The starting design is a nanobody that sits against the C-terminal end of RnpM, the RNase P modulator of Pseudoramibacter alactolyticus. Every structure and every judgment of binding here comes from computation rather than experiment.

Target sequence: MMKKIPMRTCIACKEKQPKKDLIRIVYNETEGLTYDLTGKKNGRGAYICQNLQCLDKLKKETIQSALKQSIGNEAFDQLIVALRKEIQPM

Starting nanobody: EVQLVESGGGLVRAGGSLRLSCAASLRFSTEPGQKFGWFRQDPGKEREFVAAILVTGSVTSYPDSVKGRFTISKDNARNAVYLQMNNLKPEDTAVYYCAVRVYNPYTGDHTYYWGQGTQVTVSS

Predicted starting complex, target first:
């Protein structure tokens, strides 16, 4: 039987993409709010496209809803900085 | 330890096409975050980003200066990345470098490896 490619919805643009084309956002008590390239960090995951357009649209409230977790402004700002650096083409 | 070898550069008239190849010594990884890209550089200037591709997926990126004219692609079986350059202009003249950005999942750091470059010259 042919395998299906795992698909996830980007929380910014709401489009479905192959999971491997997205970046996972996660919250856990050990690392706080962070992104996860490995897929192995603990916690509920939310996904975003690897482009600056989607990153610029991303709002704290969207992350809070997707992760079912209250997110502080500082944690959100730090995540945006980290994601912007990761999403750079190179 | 990672070696990248570019080929396919040369002299071409404006409006022409070239296809650059980059052979990697390392098998393409299924590790997330690994990216291949092409950069170009005129003497005395900073390297300019030209194209990138996410190796484990299909996400590509281009600056406006080459969008619609250049296409990056990969061939996992050959451990190769290509840059198809169409409708070439004199301002595309440069040394073109292949690069890979490798993600270390244990440290979270990225390491860049560069090829030695291949010359592309576009005559008027």
């Amino acid at each position: 039987m042919m395998k299906k490619i795992p698909m996830r919805t980007c929380i910014a643009c709401k489009e479905k993409q192959p999971k491997k084309d997205l970046i996972r956002i996660v919250y856990n008590e050990t690392e706080g709010l962070t992104y996860d390239l490995t897929g192995k960090k603990n916690g509920r995951g939310a996904y975003i496209c690897q482009n600056l357009q989607c990153l610029d649209k991303l709002k704290k409230e969207t992350i809070q809803s997707a992760l079912k977790q209250s997110i502080g402004n500082e944690a959100f700002d730090q995540l945006i900085v980290a994601l912007r650096k990761e999403i750079q083409p190179m | 330890e990672v070696q990248l070898v570019e080929s396919g550069g040369g002299l071409v008239r404006a409006g022409g096409s070239l296809r650059l190849s980059c052979a990697a010594s390392l098998r393409f990884s299924t590790e997330p975050g690994q990216k291949f890209g092409w950069f170009r550089q005129d003497p005395g200037k900073e390297r300019e980003f030209v194209a990138a591709i996410l190796v484990t997926g299909s996400v590509t990126s281009y600056p406006d200066s080459v969008k619609g004219r250049f296409t990056i692609s990969k061939d996992n079986a050959r451990n190769a990345v290509y840059l198809q350059m169409n409708n070439l202009k004199p301002e595309d003249t440069a040394v073109y470098y292949c690069a890979v950005r490798v993600y270390n999942p244990y440290t979270g750091d990225h390491t860049y490896y560069w090829g030695q470059g291949t010359q592309v010259t576009v005559s008027s």

Numbering runs sequentially along each chain and follows no antibody scheme. The target's last residues, Pro89 and Met90, lie against a surface formed by the binder's framework Phe39 and Phe49, CDR2 Ala52 and Ser61, and CDR3 Arg101 and Tyr112. Binder Lys35 hydrogen-bonds to the target backbone at Glu86 and Gln88, while Glu86 also takes a salt bridge from binder Arg101 and a hydrogen bond from binder His110. Elsewhere, binder Pro32 and Tyr103 rest against target Leu37, and binder Ser58 and Val59 meet target Asp21.

## Design 1: positions 61 and 103

With leucine in place of Ser61 and serine in place of Tyr103, the binder ranks lower than the start. Leu61 only grazes target Pro89, where serine sat closely. Ser103 gains a hydrogen bond to target Glu86 but gives up the ring's contact with Leu37. The lost packing may outweigh the new bond, though CDR2 also rearranges around target Asp21.

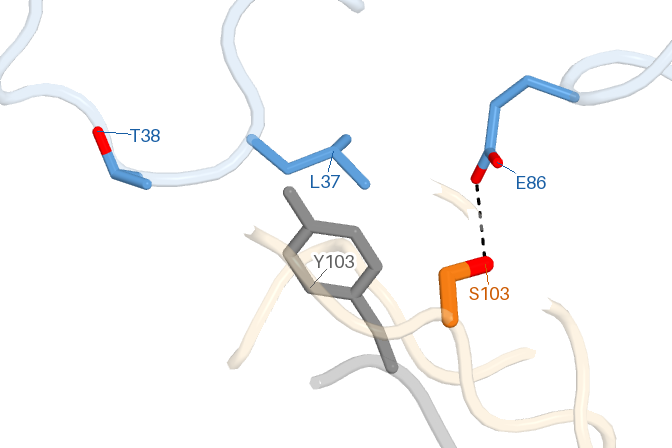
Serine (new, orange) in place of binder Tyr103 (old, gray), with target Leu37, Thr38 and Glu86 in blue. Dashes in these pictures mark polar contacts in a single prediction; the text follows the consensus of the predictions, so the two can differ.

## Design 2: positions 61 and 103

Isoleucine in place of Ser61, together with phenylalanine in place of Tyr103, is disfavored by the calculation. Both keep their target partners, Pro89 and Leu37 respectively, but binder Ala52 loses contact with Pro89. The bulkier isoleucine may be nudging that proline out of position.

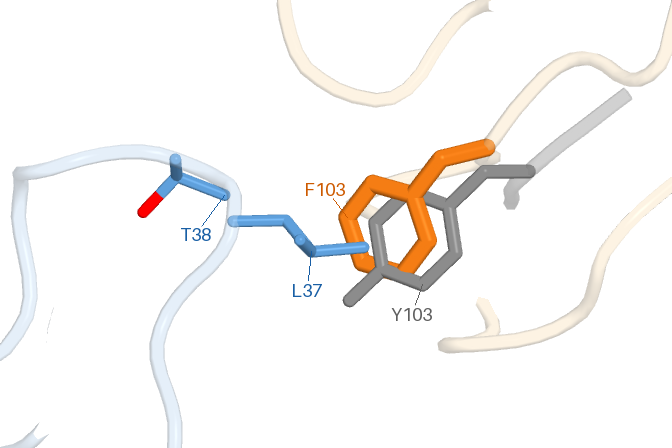
Phenylalanine in place of binder Tyr103, with target Leu37 and Thr38.

## Design 3: positions 36 and 103

Alanine in place of Phe36 and histidine in place of Tyr103 give a design that ranks higher, and it becomes the working design. Position 36 only brushes target Met90 with either side chain, and His103 trades packing against target Leu37 for a faint contact with Glu86. These contacts do not explain the gain, and neither change can take the credit alone.

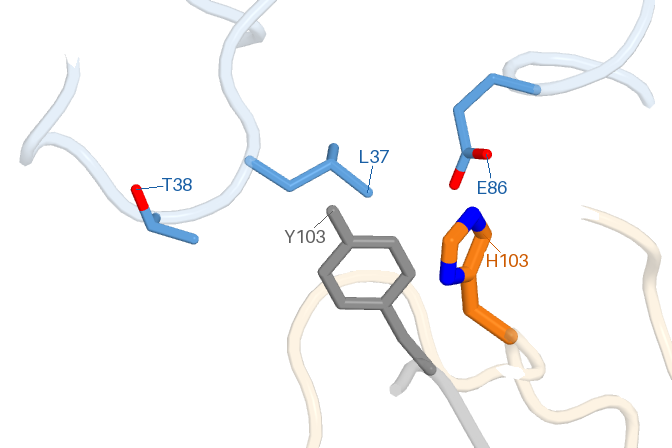
Histidine in place of binder Tyr103, with target Leu37, Thr38 and Glu86.

## Design 4: positions 36 and 103

With phenylalanine back in place of Ala36 and leucine in place of His103, the nanobody is expected to be a much weaker binder. Phe36 remains marginal to target Met90, and Leu103 swaps a light touch on target Glu86 for one on Leu37. So small a difference in contacts leaves the large drop unexplained, although position 36 might act through the binder's own packing.

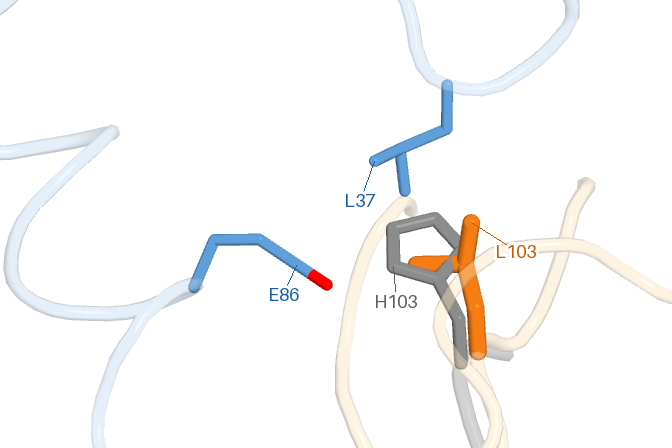
Leucine in place of binder His103, with target Leu37 and Glu86.

## Design 5: positions 56, 58 and 102

Arginine in place of Thr56, threonine in place of Ser58 and isoleucine in place of Val102 leave the ranking about the same and are not kept. Thr58 retains a hydroxyl and repeats serine's backbone and side-chain hydrogen bonds to target Asp21. Position 56 still only skims target Lys20, and position 102 has no lasting target contact either way.

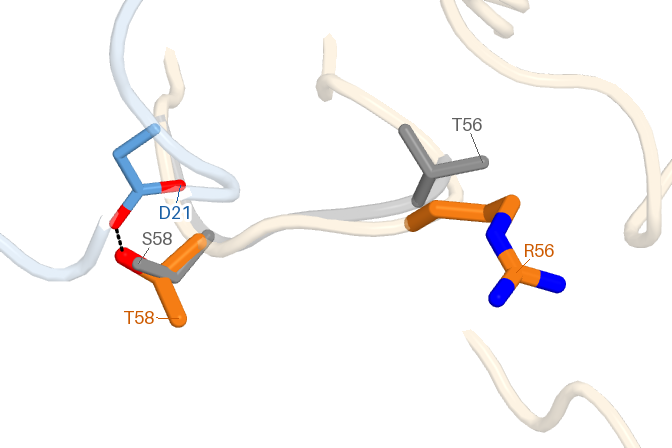
Threonine in place of binder Ser58 and arginine in place of Thr56, with target Asp21.

## Design 6: positions 36 and 58

The calculation disfavors phenylalanine in place of Ala36 combined with aspartate in place of Ser58. Asp58 forms a salt bridge with target Lys20 and keeps the backbone bond to Asp21, but it puts a negative charge beside that carboxylate where a hydroxyl bonded before. Repulsion is a plausible cost, and the returning Phe36 may contribute.

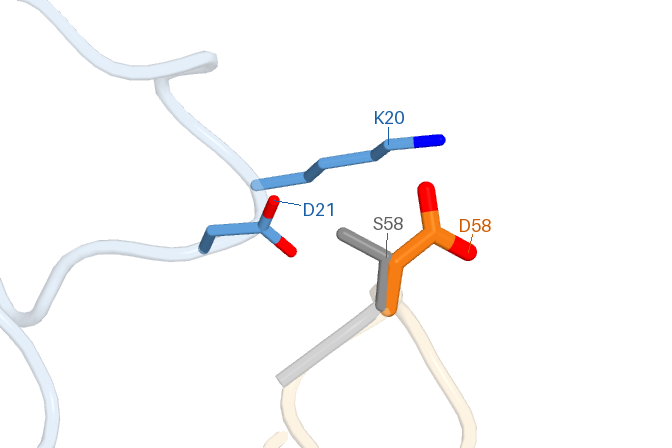
Aspartate in place of binder Ser58, with target Lys20 and Asp21.

## Design 7: positions 33 and 54

This design has alanine in place of Gly33 and isoleucine in place of Leu54, and it ranks far lower. Ile54 settles against target Gln50 and binder His103 against target Tyr35, but position 33 loses its slight contact with Glu86. Binder Pro32 also leaves target Leu37, and binder Arg101 loses its bond to the Gln88 backbone. Perhaps CDR1 needs glycine's flexibility, though the two changes cannot be separated.

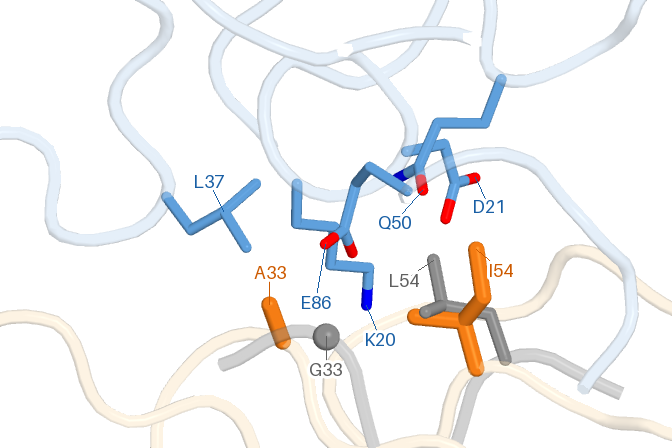
Isoleucine in place of binder Leu54 and alanine in place of Gly33, with target Lys20, Asp21, Leu37, Gln50 and Glu86.

## Design 8: positions 29, 31 and 56

Glycine in place of Ser29, tyrosine in place of Glu31 and glutamine in place of Thr56 are together favored, and all three enter the working design. Positions 29 and 31 make no stable target contact before or after, and Gln56 grazes target Lys20 as threonine did. Any benefit is presumably indirect, perhaps through loop shape.

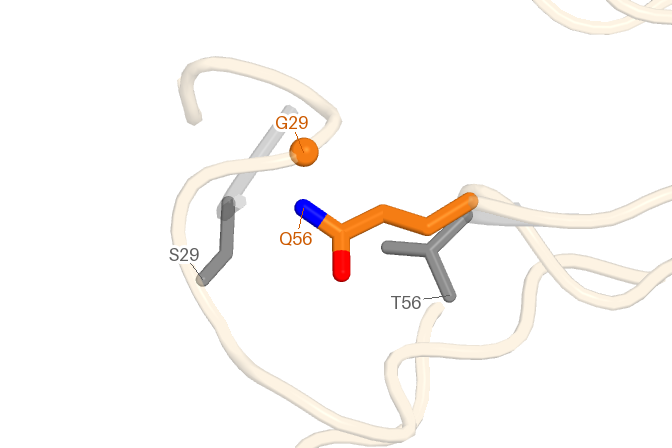
Glutamine in place of binder Thr56 and glycine in place of Ser29, with no target residue near enough to draw.

## Design 9: positions 52 and 112

Valine in place of Ala52 and proline in place of Tyr112 are expected to make a weaker binder. Both positions lose target Met90, although Val52 keeps Pro89. Binder Ala99 picks up Met90, but binder Phe49 loses it, Ser61 comes off Pro89, and the working design's salt bridge from Asp109 to target Lys85 breaks. Valine may crowd the target's tail, or proline may distort the end of CDR3.

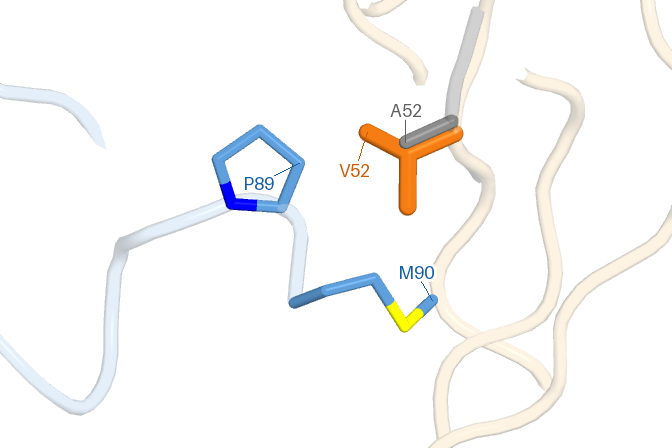
Valine in place of binder Ala52, with target Pro89 and Met90.

## Design 10: positions 36 and 61

With proline in place of Ala36 and threonine in place of Ser61, the design ranks lower. Both positions keep their contacts, but binder Lys35 loses its bonds to the target backbone at Ile87 and Gln88, and Pro32 slips off target Leu37. New bonds from binder Arg101 and His103 to target Lys85 and Tyr35 apparently do not compensate. Proline may bend the backbone that positions Lys35.

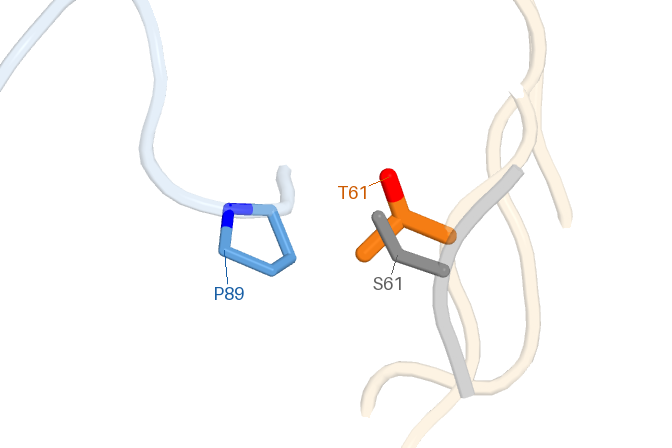
Threonine in place of binder Ser61, with target Pro89.

## Design 11: positions 32, 61 and 103

Alanine in place of Pro32, tryptophan in place of Ser61 and asparagine in place of His103 are disfavored as a set. Contacts with target Leu37 and Pro89 survive, Ala32 adds a backbone hydrogen bond to Leu37, and Asn103 bonds to target Glu86. The one visible loss is binder Asp109's salt bridge to target Lys85, which may be only part of the explanation.

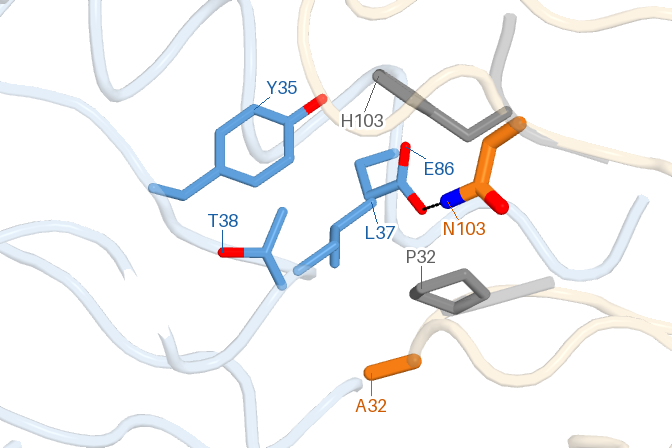
Asparagine in place of binder His103 and alanine in place of Pro32, with target Tyr35, Leu37, Thr38 and Glu86.

## Design 12: positions 58 and 106

Threonine in place of Ser58 with valine in place of Tyr106 ranks about level, so the working design stands. Thr58 again preserves both hydrogen bonds to target Asp21, suggesting that either small hydroxyl residue serves. Neither side chain at 106 engages the target consistently.

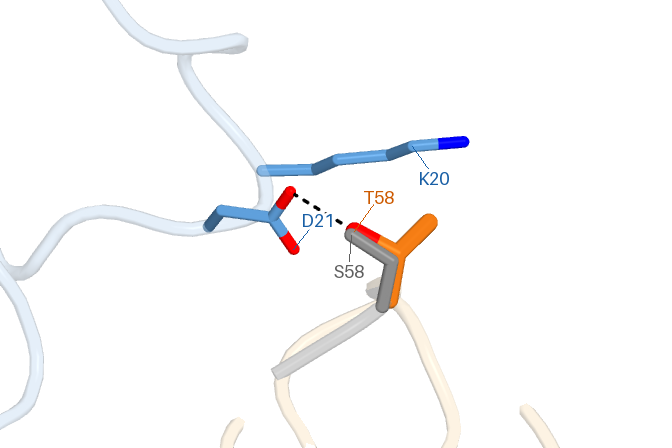
Threonine in place of binder Ser58, with target Lys20 and Asp21.

## Design 13: positions 54 and 109

Putting aspartate in place of Leu54 and arginine in place of Asp109 is expected to give a far weaker binder. Asp54 abandons leucine's contact with target Gln50 and brings a like charge close to Asp21. Arg109 cannot keep the salt bridge to target Lys85, and binder His110 loses that lysine too. Both charges look poorly matched to their surroundings.

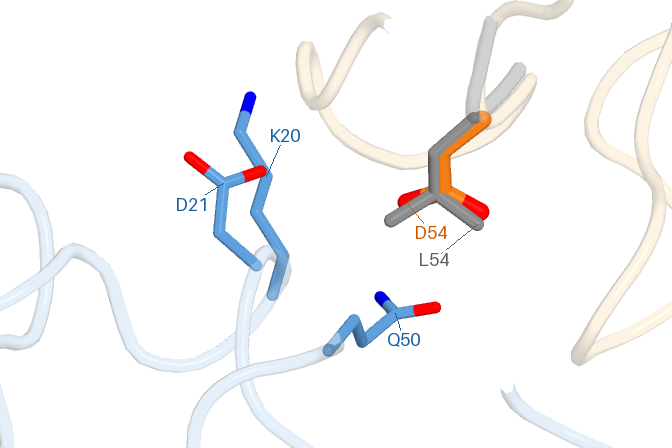
Aspartate in place of binder Leu54, with target Lys20, Asp21 and Gln50.

## Design 14: positions 34 and 112

With leucine in place of Gln34 and isoleucine in place of Tyr112, the design ranks higher, and both changes are carried forward. Position 34 has no stable target contact either way, and Ile112 touches target Met90 more lightly than tyrosine did. Binder Pro32 now reaches target Thr38, so CDR1 may sit better, but the changed residues' own contacts do not account for the gain.

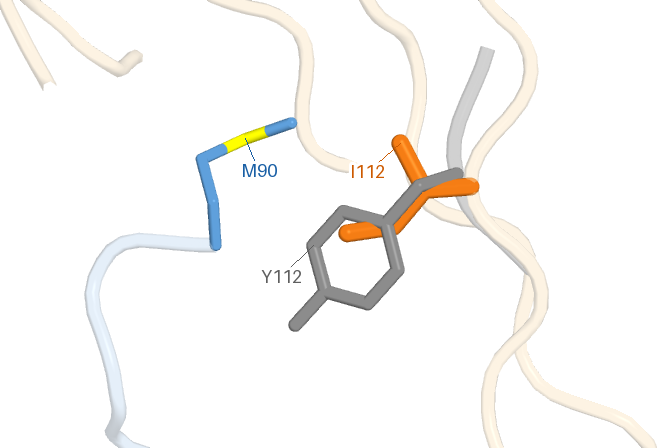
Isoleucine in place of binder Tyr112, with target Met90.

## Design 15: positions 52, 54 and 110

Phenylalanine in place of both Ala52 and Leu54, with tyrosine in place of His110, is strongly disfavored. Phe54 lies against target Gln50, Tyr110 bonds to target Tyr35 and Glu86 and meets Lys85, and binder Ile112 closes on Met90. Yet binder positions 49 and 52 lose Met90, and Ser61 loses Pro89. The same losses accompany valine at 52, which suggests that bulk there unseats the target's tail.

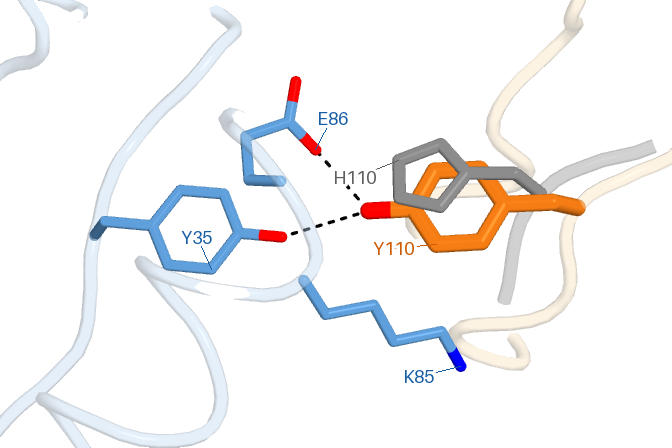
Tyrosine in place of binder His110, with target Tyr35, Lys85 and Glu86.

## Design 16: positions 35 and 57

Tyrosine in place of Lys35 and arginine in place of Gly57 give a design that ranks far lower. The complex cannot be modelled reliably, so its new contacts are unknown. In the working design, Lys35 bonds to the target backbone at Glu86, Ile87 and Gln88, which tyrosine is unlikely to reproduce. Arginine may also fit poorly where glycine skirts target Lys20 and Asp21.

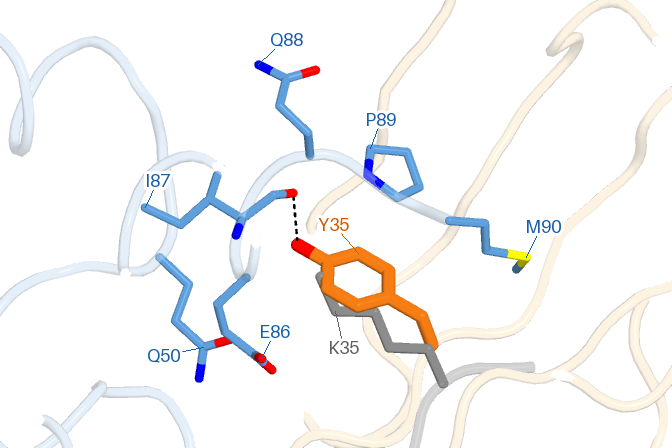
Tyrosine in place of binder Lys35, with target Gln50 and Glu86 through Met90.

## The resulting design and the target's preferences

Design 14 is the best overall, ranking far higher than the start with a confidently predicted interface. It carries Gly29, Tyr31, Leu34, Ala36, Gln56, His103 and Ile112.

Final sequence: EVQLVESGGGLVRAGGSLRLSCAASLRFGTYPGLKAGWFRQDPGKEREFVAAILVQGSVTSYPDSVKGRFTISKDNARNAVYLQMNNLKPEDTAVYYCAVRVHNPYTGDHTIYWGQGTQVTVSS

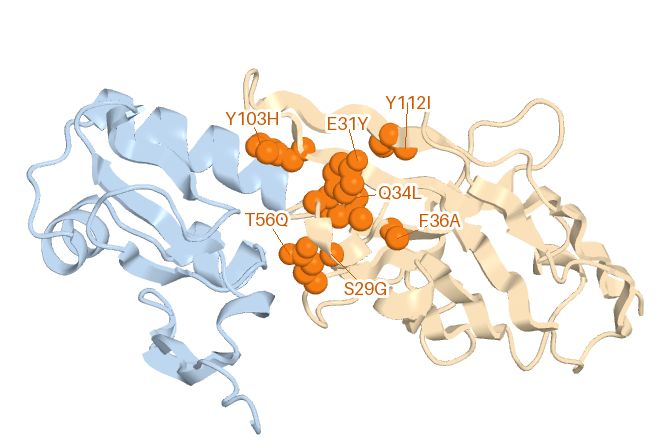
The whole final complex, with the target pale blue, the binder pale orange and side chains that differ from the start as orange spheres.

The predictions favor a binder that holds the target's tail by both backbone and side chains. Binder Lys35 offers a flexible, positively charged donor to the backbone of Glu86 through Gln88, while binder Arg101 and His110 supply charge and hydrogen bonds to Glu86. Target Pro89 and Met90 suit the binder's aromatic Phe39 and Phe49, with small residues at 52 and 61 leaving room. At the edges, the calculation favors serine or threonine at binder 58 for target Asp21, and binder Pro32 and His103 against the patch around target Leu37.

Disfavored designs include those with bulk at binder 52 or 61, acid at 54 or 58 near target Asp21, phenylalanine or proline in place of Ala36, or replacement of Gly33 or Lys35. These changes always come with others, so each warning is an inference. The predicted gains come from changes with little direct contact that leave the central hold intact, while extra hydrogen bonds do not rescue designs that disturb it.